The target is the ubiquitin-like protein NEDD8.

Target sequence: MLIKVKTLTGKEIEIDIEPTDKVERIKERVEEKEGIPPQQQRLIYSGKQMNDEKTAADYKILGGSVLHLVLALRGGGGLRQ

Starting nanobody, numbered sequentially along its chain: QVQLQESGGGLVQPGGSLRLSCAASGFKERPLLMSWVRQAPGEGREWVSSIFVENGATYYDDSVKGRFTIARDNVKNTLYLLMDSLKSDDTAVYYCTTLVSLRGGLLVAEVWGQGTQVTVSS

Here is the predicted structure of the unmutated complex.
Amino acid sequence: MLIKVKTLTGKEIEIDIEPTDKVERIKERVEEKEGIPPQQQRLIYSGKQMNDEKTAADYKILGGSVLHLVLALRGGGGLRQ
Amino acid sequence: QVQLQESGGGLVQPGGSLRLSCAASGFKERPLLMSWVRQAPGEGREWVSSIFVENGATYYDDSVKGRFTIARDNVKNTLYLLMDSLKSDDTAVYYCTTLVSLRGGLLVAEVWGQGTQVTVSS
Repeated sequence: MLIKVKTLTGKEIEIDIEPTDKVERIKERVEEKEGIPPQQQRLIYSGKQMNDEKTAADYKILGGSVLHLVLALRGGGGLRQ
Repeated sequence: QVQLQESGGGLVQPGGSLRLSCAASGFKERPLLMSWVRQAPGEGREWVSSIFVENGATYYDDSVKGRFTIARDNVKNTLYLLMDSLKSDDTAVYYCTTLVSLRGGLLVAEVWGQGTQVTVSS
């Protein structure tokens, strides 16, 4: 399914994912397009920061969903979900 | 540097209401996402609600949807959580947290308050 990732500058990229893909995998696909290491990425969907070990299905992501990408100053703890 | 201070917690009976406040102070760094997160004793942190500052969009965890309302005062830079129909399993320390955009646009910092205790008990 195709989803959009929107950056702080308003740039949108499209990536193709499966519901079973982990968030870590999603970040790898963002790296392929943007060159940003997954460890520096924070993905936000429906106001919630996403956990690398959960899947797209766990966050109820559907085709056409918009994720927000921001960059962490340093790798670090996210929220537990 | 931005600092967050929560207030408004307390002891309340089931079915009661509270309004939490989160006062932001510090530099003029622009907040992007403002959130409430809670932690019950012996448990991990649980996301409660968020607001995107850019467009005012609000989001809620399913366990609080319809009972809690997140709001932001644009002038005072203060975040609120209006909690109605409180239940015993809402008992937790409630934290305000904010992602702020650093000068340069792409990087963010995550800022946390110290928390305010909410206890729902008969």

Every structure and outcome here is a computed prediction, and none was measured in a lab.

The first mutant makes two swaps in the nanobody, F52W in CDR2 and S101L in CDR3, and the calculation favors it. F52 rests against the target's H68, while the larger tryptophan reaches both H68 and I44. The new leucine only grazes the target's L8, and the binder's L106 loses a backbone hydrogen bond to the target's L71. Covering the hydrophobic I44 may explain the gain, though neither swap is tested alone. Both enter the parent sequence, the running best on which each mutant is built.

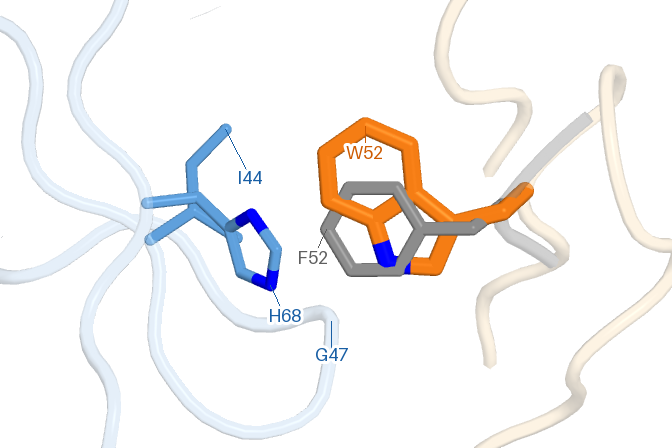
F52W beside I44, G47 and H68, with the old side chain in gray, the new one in orange and target residues in blue. Here and below, any dashes link polar atoms that lie close in one sampled model; some don't hold up in repeat predictions, and the text doesn't count them.

Combining L32H, S50D, L99F and L101G is strongly disfavored. In the parent, L32 lies against the target's L8, L99 meets its Q49, and S50 hydrogen bonds to its G47 backbone. The mutant has no reliable predicted placement, so the damage cannot be traced to a particular contact.

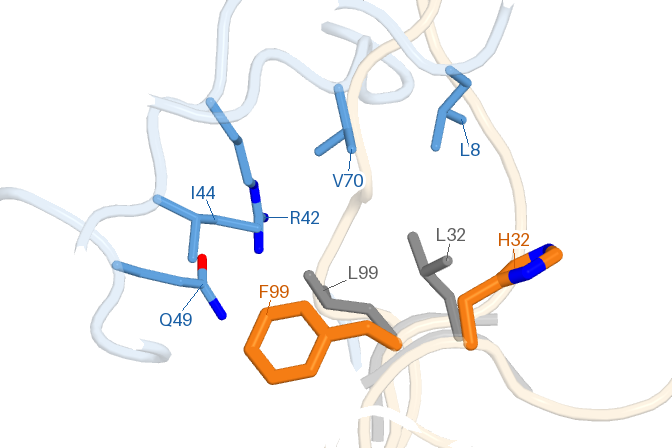
L99F and L32H overlaid on the parent's pose, near the target's L8, R42, I44, Q49 and V70.

E110S, alone in CDR3, is disfavored by the calculation. The glutamate forms a salt bridge with the target's R42, hydrogen bonds to its Q49 and leans on its L79. With serine the pose becomes uncertain, plausibly because a short, neutral side chain cannot reach those partners.

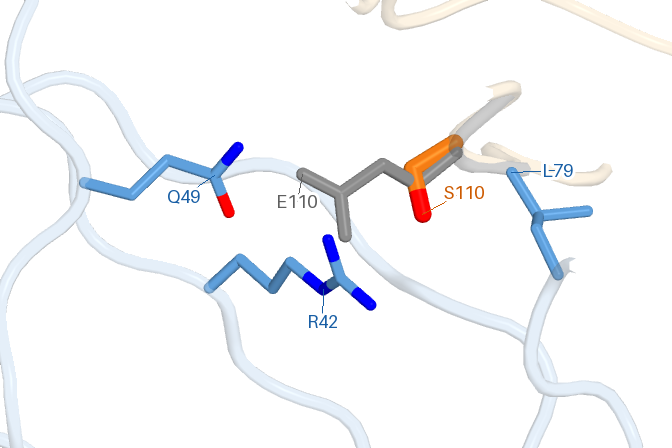
E110S overlaid on the parent's pose, with the target's R42, Q49 and L79.

Next come L99Y and G105D, a pair the calculation disfavors. L99 sits against the target's Q49, and G105 just brushes its L8. An aromatic ring may crowd the first site, or a charge may suit the second poorly, but there is no dependable pose to check either idea.

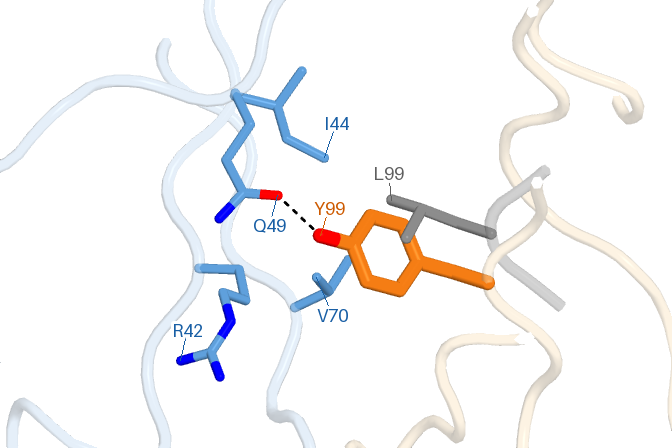
L99Y with the target's R42, I44, Q49 and V70.

With L106K and A109V, the calculation shows no real preference. Leucine and lysine at 106 both skim the target's L71, and valine at 109 gives up only a faint contact with its L79. These CDR3 side chains seem peripheral here, and the parent sequence stays as it is.

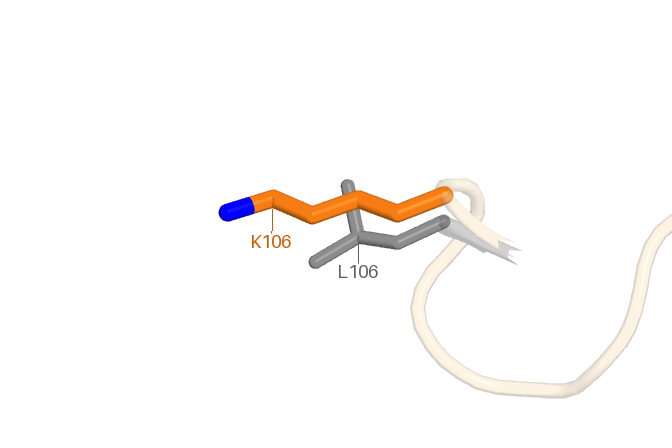
L106K, with no target residue near enough to draw.

Pairing W52Q with E110W is heavily disfavored. The swaps remove both the ring covering the target's I44 and H68 and the negative charge facing its R42. Either loss could matter, and the mutant finds no convincing position on NEDD8.

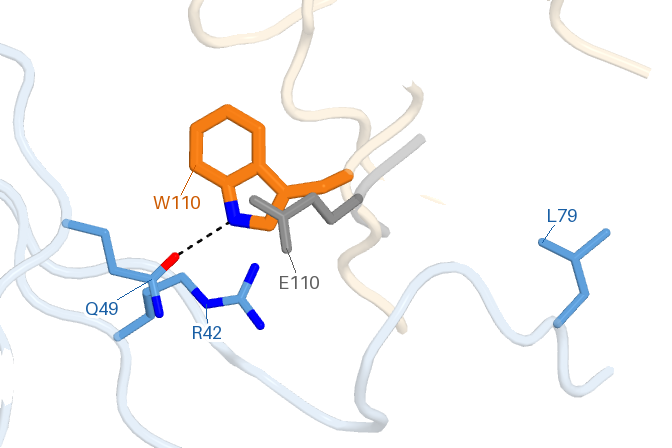
E110W with the target's R42, Q49 and L79.

The single CDR3 swap V108T is favored. Threonine has nearly the shape of valine, and it keeps the packing on the target's V70 and the backbone pairing with its L71. It also brings a hydroxyl, and new hydrogen bonds reach the target's R42 and L71 backbone, along with a backbone pairing to its L73. Nearby, the binder's L99 settles against R42, while its E110 loses the salt bridge. The added hydrogen bonds appear to outweigh that loss, and T108 joins the parent sequence.

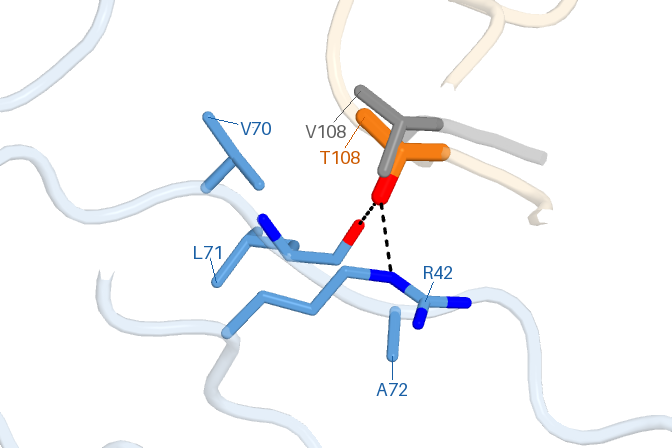
V108T among the target's R42, V70, L71 and A72.

A mutant carrying S50T, G105D, T108N and E110D is strongly disfavored by the calculation. Three of these swaps look conservative, yet they alter the residues that hydrogen bond to the target's G47, R42 and Q49. Such bonds depend on reach and angle, so similar chemistry may not be enough, although the pose is too uncertain to confirm it.

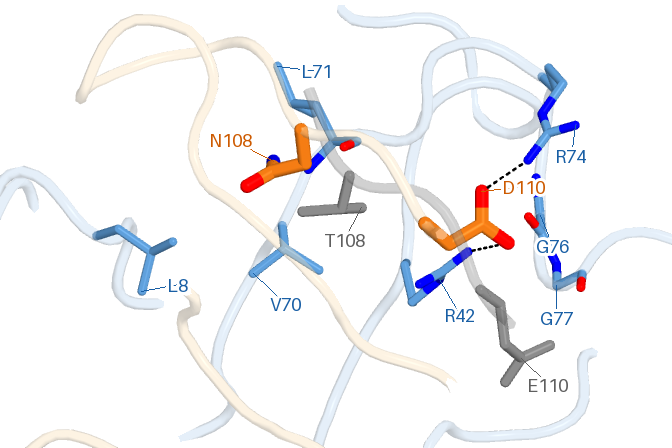
T108N and E110D with the target's L8, R42, V70, L71, R74, G76 and G77.

L99W on its own is strongly disfavored. Leucine packs against the target's R42, and tryptophan extends that contact to V70 and A72. Meanwhile, the binder's T108 loses its hydrogen bond to R42, and its E110 loses the one to the target's Q49. The bulky ring seems to gain packing at the expense of its neighbors' polar contacts.

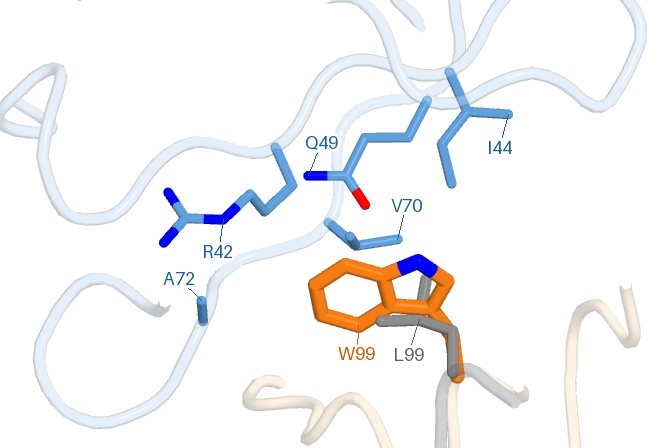
L99W with the target's R42, I44, Q49, V70 and A72.

When T108L accompanies E110W, the calculation disfavors the result by a wide margin. Larger hydrophobic groups replace the side chains that hydrogen bond to the target's R42 and Q49. No trustworthy pose emerges, which is consistent with this patch needing polar partners.

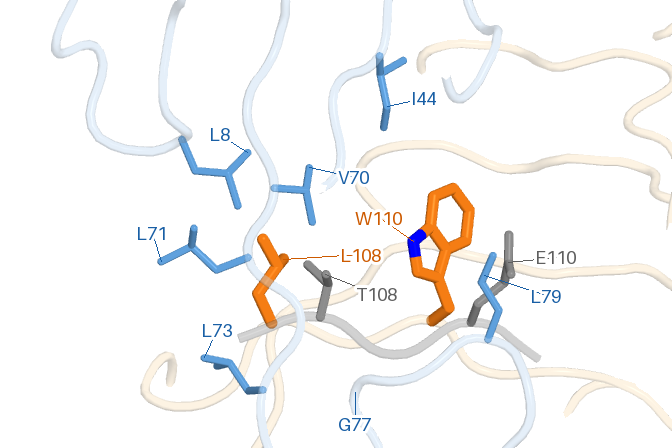
T108L and E110W with the target's L8, I44, V70, L71, L73, G77 and L79.

S50H with E110Y is also heavily disfavored. The small S50 fits against the target's G47, and E110 bonds to its Q49. Rings may be hard to accommodate at either site, but the mutant's own contacts cannot be read with confidence.

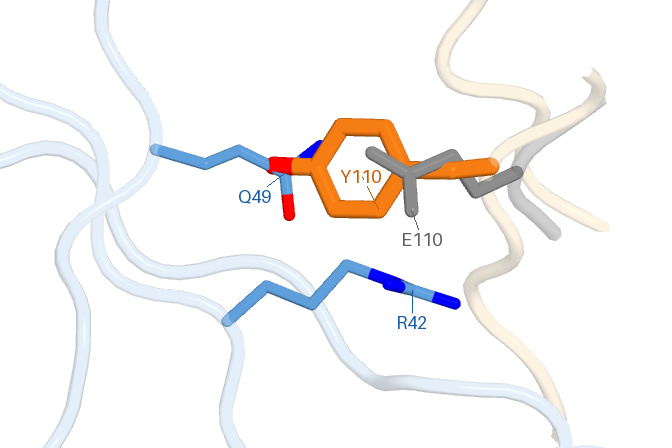
E110Y overlaid on the parent's pose, beside the target's R42 and Q49.

The next mutant has S35R, L102S, L106G and E110D, and it is disfavored. Aspartate at 110 makes a salt bridge with the target's R42 in place of the hydrogen bond to Q49. Serine at 102 keeps little of leucine's packing on the target's L73, and the binder's L33 slips off the target's G47. The new R35 and G106 make only glancing contacts. A regained salt bridge apparently cannot cover these losses.

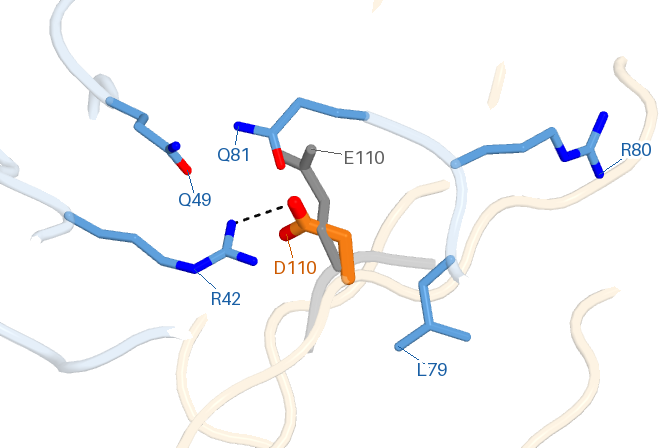
E110D with the target's R42, Q49, L79, R80 and Q81.

Together, Y59Q, L101R, L107T and T108Q are strongly disfavored. In the parent, Y59 covers the target's S46 and G47, L107 lies on its L71 and L73, and T108 fits against its V70. Trading aromatic and aliphatic surface for polar groups probably weakens that packing, though the prediction settles on no clear arrangement.

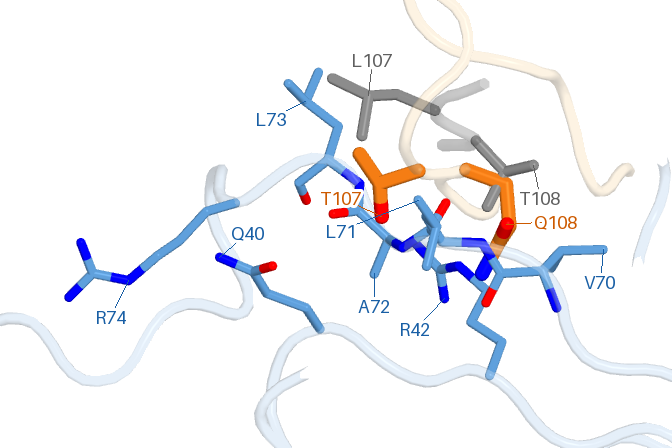
T108Q and L107T overlaid on the parent's pose, near the target's Q40, R42 and V70 through R74.

For L33S plus L106I, the calculation is sharply unfavorable. L33, in CDR1, packs against the target's I44 and G47, whereas serine makes no lasting contact. Isoleucine at 106 gains packing and a backbone hydrogen bond with the target's L71, and the binder's L32 picks up the target's V70. Since those gains do not rescue the mutant, hydrophobic cover over I44 looks especially valuable.

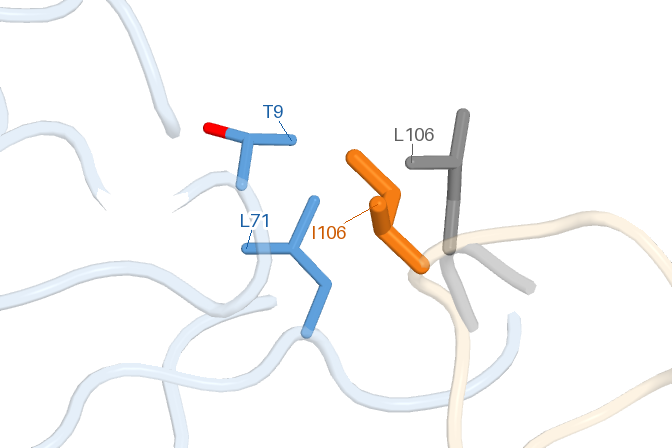
L106I beside the target's T9 and L71.

Two CDR2 swaps, S50M and Y59R, are strongly disfavored as a pair. Both original residues hold the target's loop around G47. Methionine lacks serine's hydroxyl, and arginine puts a flexible, charged chain where a flat ring was. Either might spoil the fit, but the modelled pose is too doubtful to tell.

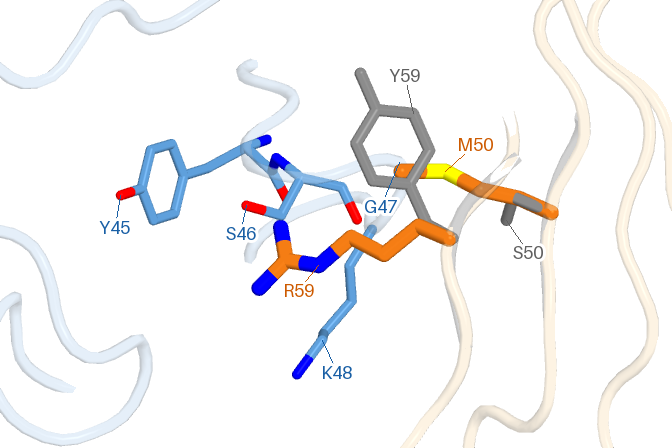
Y59R and S50M overlaid on the parent's pose, with the target's Y45, S46, G47 and K48.

Introducing S50E, L99F, L102G and L107Y gives a mutant the calculation heavily disfavors. It enlarges the residues facing the target's G47 and R42 and replaces both leucines that rest on its L73. Crowding and lost packing are plausible causes, with no reliable complex to separate them.

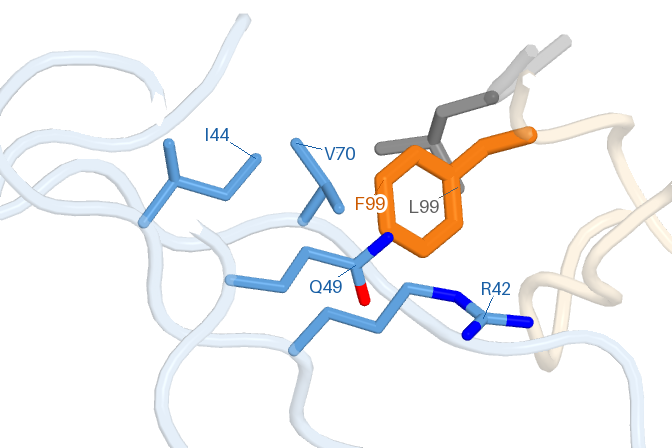
L99F overlaid on the parent's pose, near the target's R42, I44, Q49 and V70.

M34Q in CDR1 and G105T in CDR3 are favored together. Position 34 has no stable contact with NEDD8 before or after, and threonine at 105 drops glycine's light touch on the target's L8. The contacts do not explain this gain. Both swaps pass into the parent sequence.

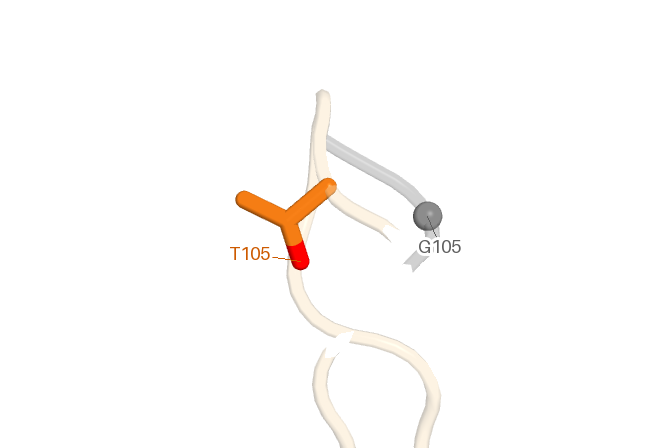
G105T, with no target residue near enough to draw.

The combination of E29G, L32I, L99I and A109E is favored by the calculation. Isoleucine at 32 preserves the contact with the target's L8, while isoleucine at 99 packs against its Q49 rather than R42. Alanine at 109 only grazed R42, but glutamate lies against the target's L73. Position 29 stays out of contact. Elsewhere, the binder's L101 closes onto L8, and its framework residues R45 and W47 engage the target's Q81. The gain may come from several small adjustments in fit, and no single swap can take the credit. All four are kept.

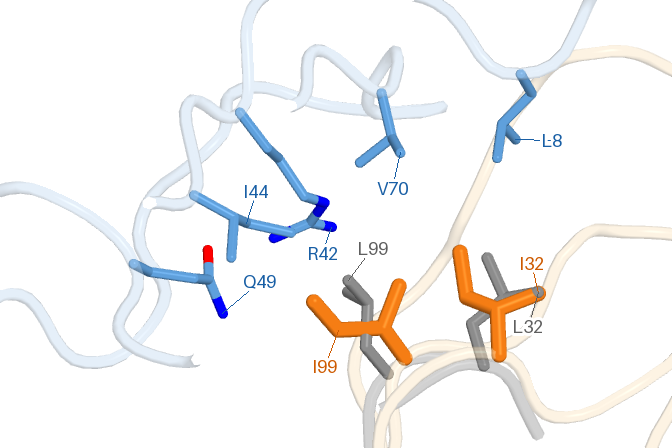
L99I and L32I with the target's L8, R42, I44, Q49 and V70.

This last mutant is the best design overall, and the calculation strongly favors it over the starting nanobody. It carries E29G, L32I, M34Q, F52W, L99I, S101L, G105T, V108T and A109E, and its interface is predicted with confidence.

Final sequence: QVQLQESGGGLVQPGGSLRLSCAASGFKGRPILQSWVRQAPGEGREWVSSIWVENGATYYDDSVKGRFTIARDNVKNTLYLLMDSLKSDDTAVYYCTTIVLLRGTLLTEEVWGQGTQVTVSS

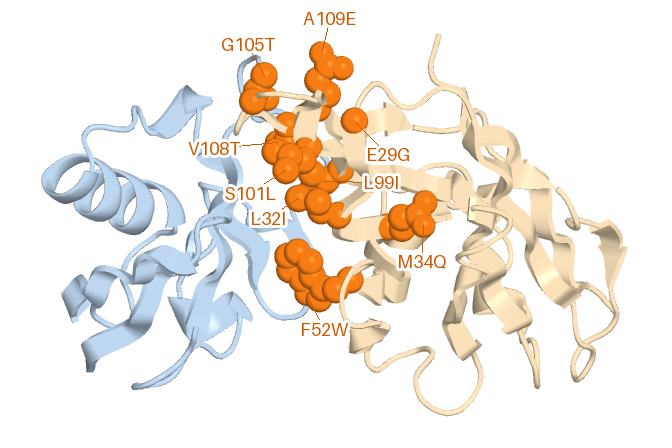
The final complex, with NEDD8 in pale blue, the nanobody in pale orange and the side chains changed from the start as orange spheres.

The predictions favor a binder that covers NEDD8's hydrophobic surface. That means aliphatic side chains at 32 and 101 for the target's L8, leucine at 33 and tryptophan at 52 for its I44 region, and leucines at 102 and 107 for its L73. The target's G47 loop is met by a small serine at 50 and the binder's aromatic W47 and Y59, while framework residues V37, R45 and W112 hold the target's L79.

Around the target's R42 and Q49, the predictions favor a precise polar fit: threonine at 108, whose backbone also pairs with the target's, glutamate at 110, and leucine or isoleucine at 99. The clearest things to avoid are tryptophan at 99 and serine at 110, each disfavored alone. Other aromatics at 99, other replacements at 110, larger residues at 50 or 108, and polar swaps at 33, 52, 59 or 107 also look risky, though they appear only alongside other changes.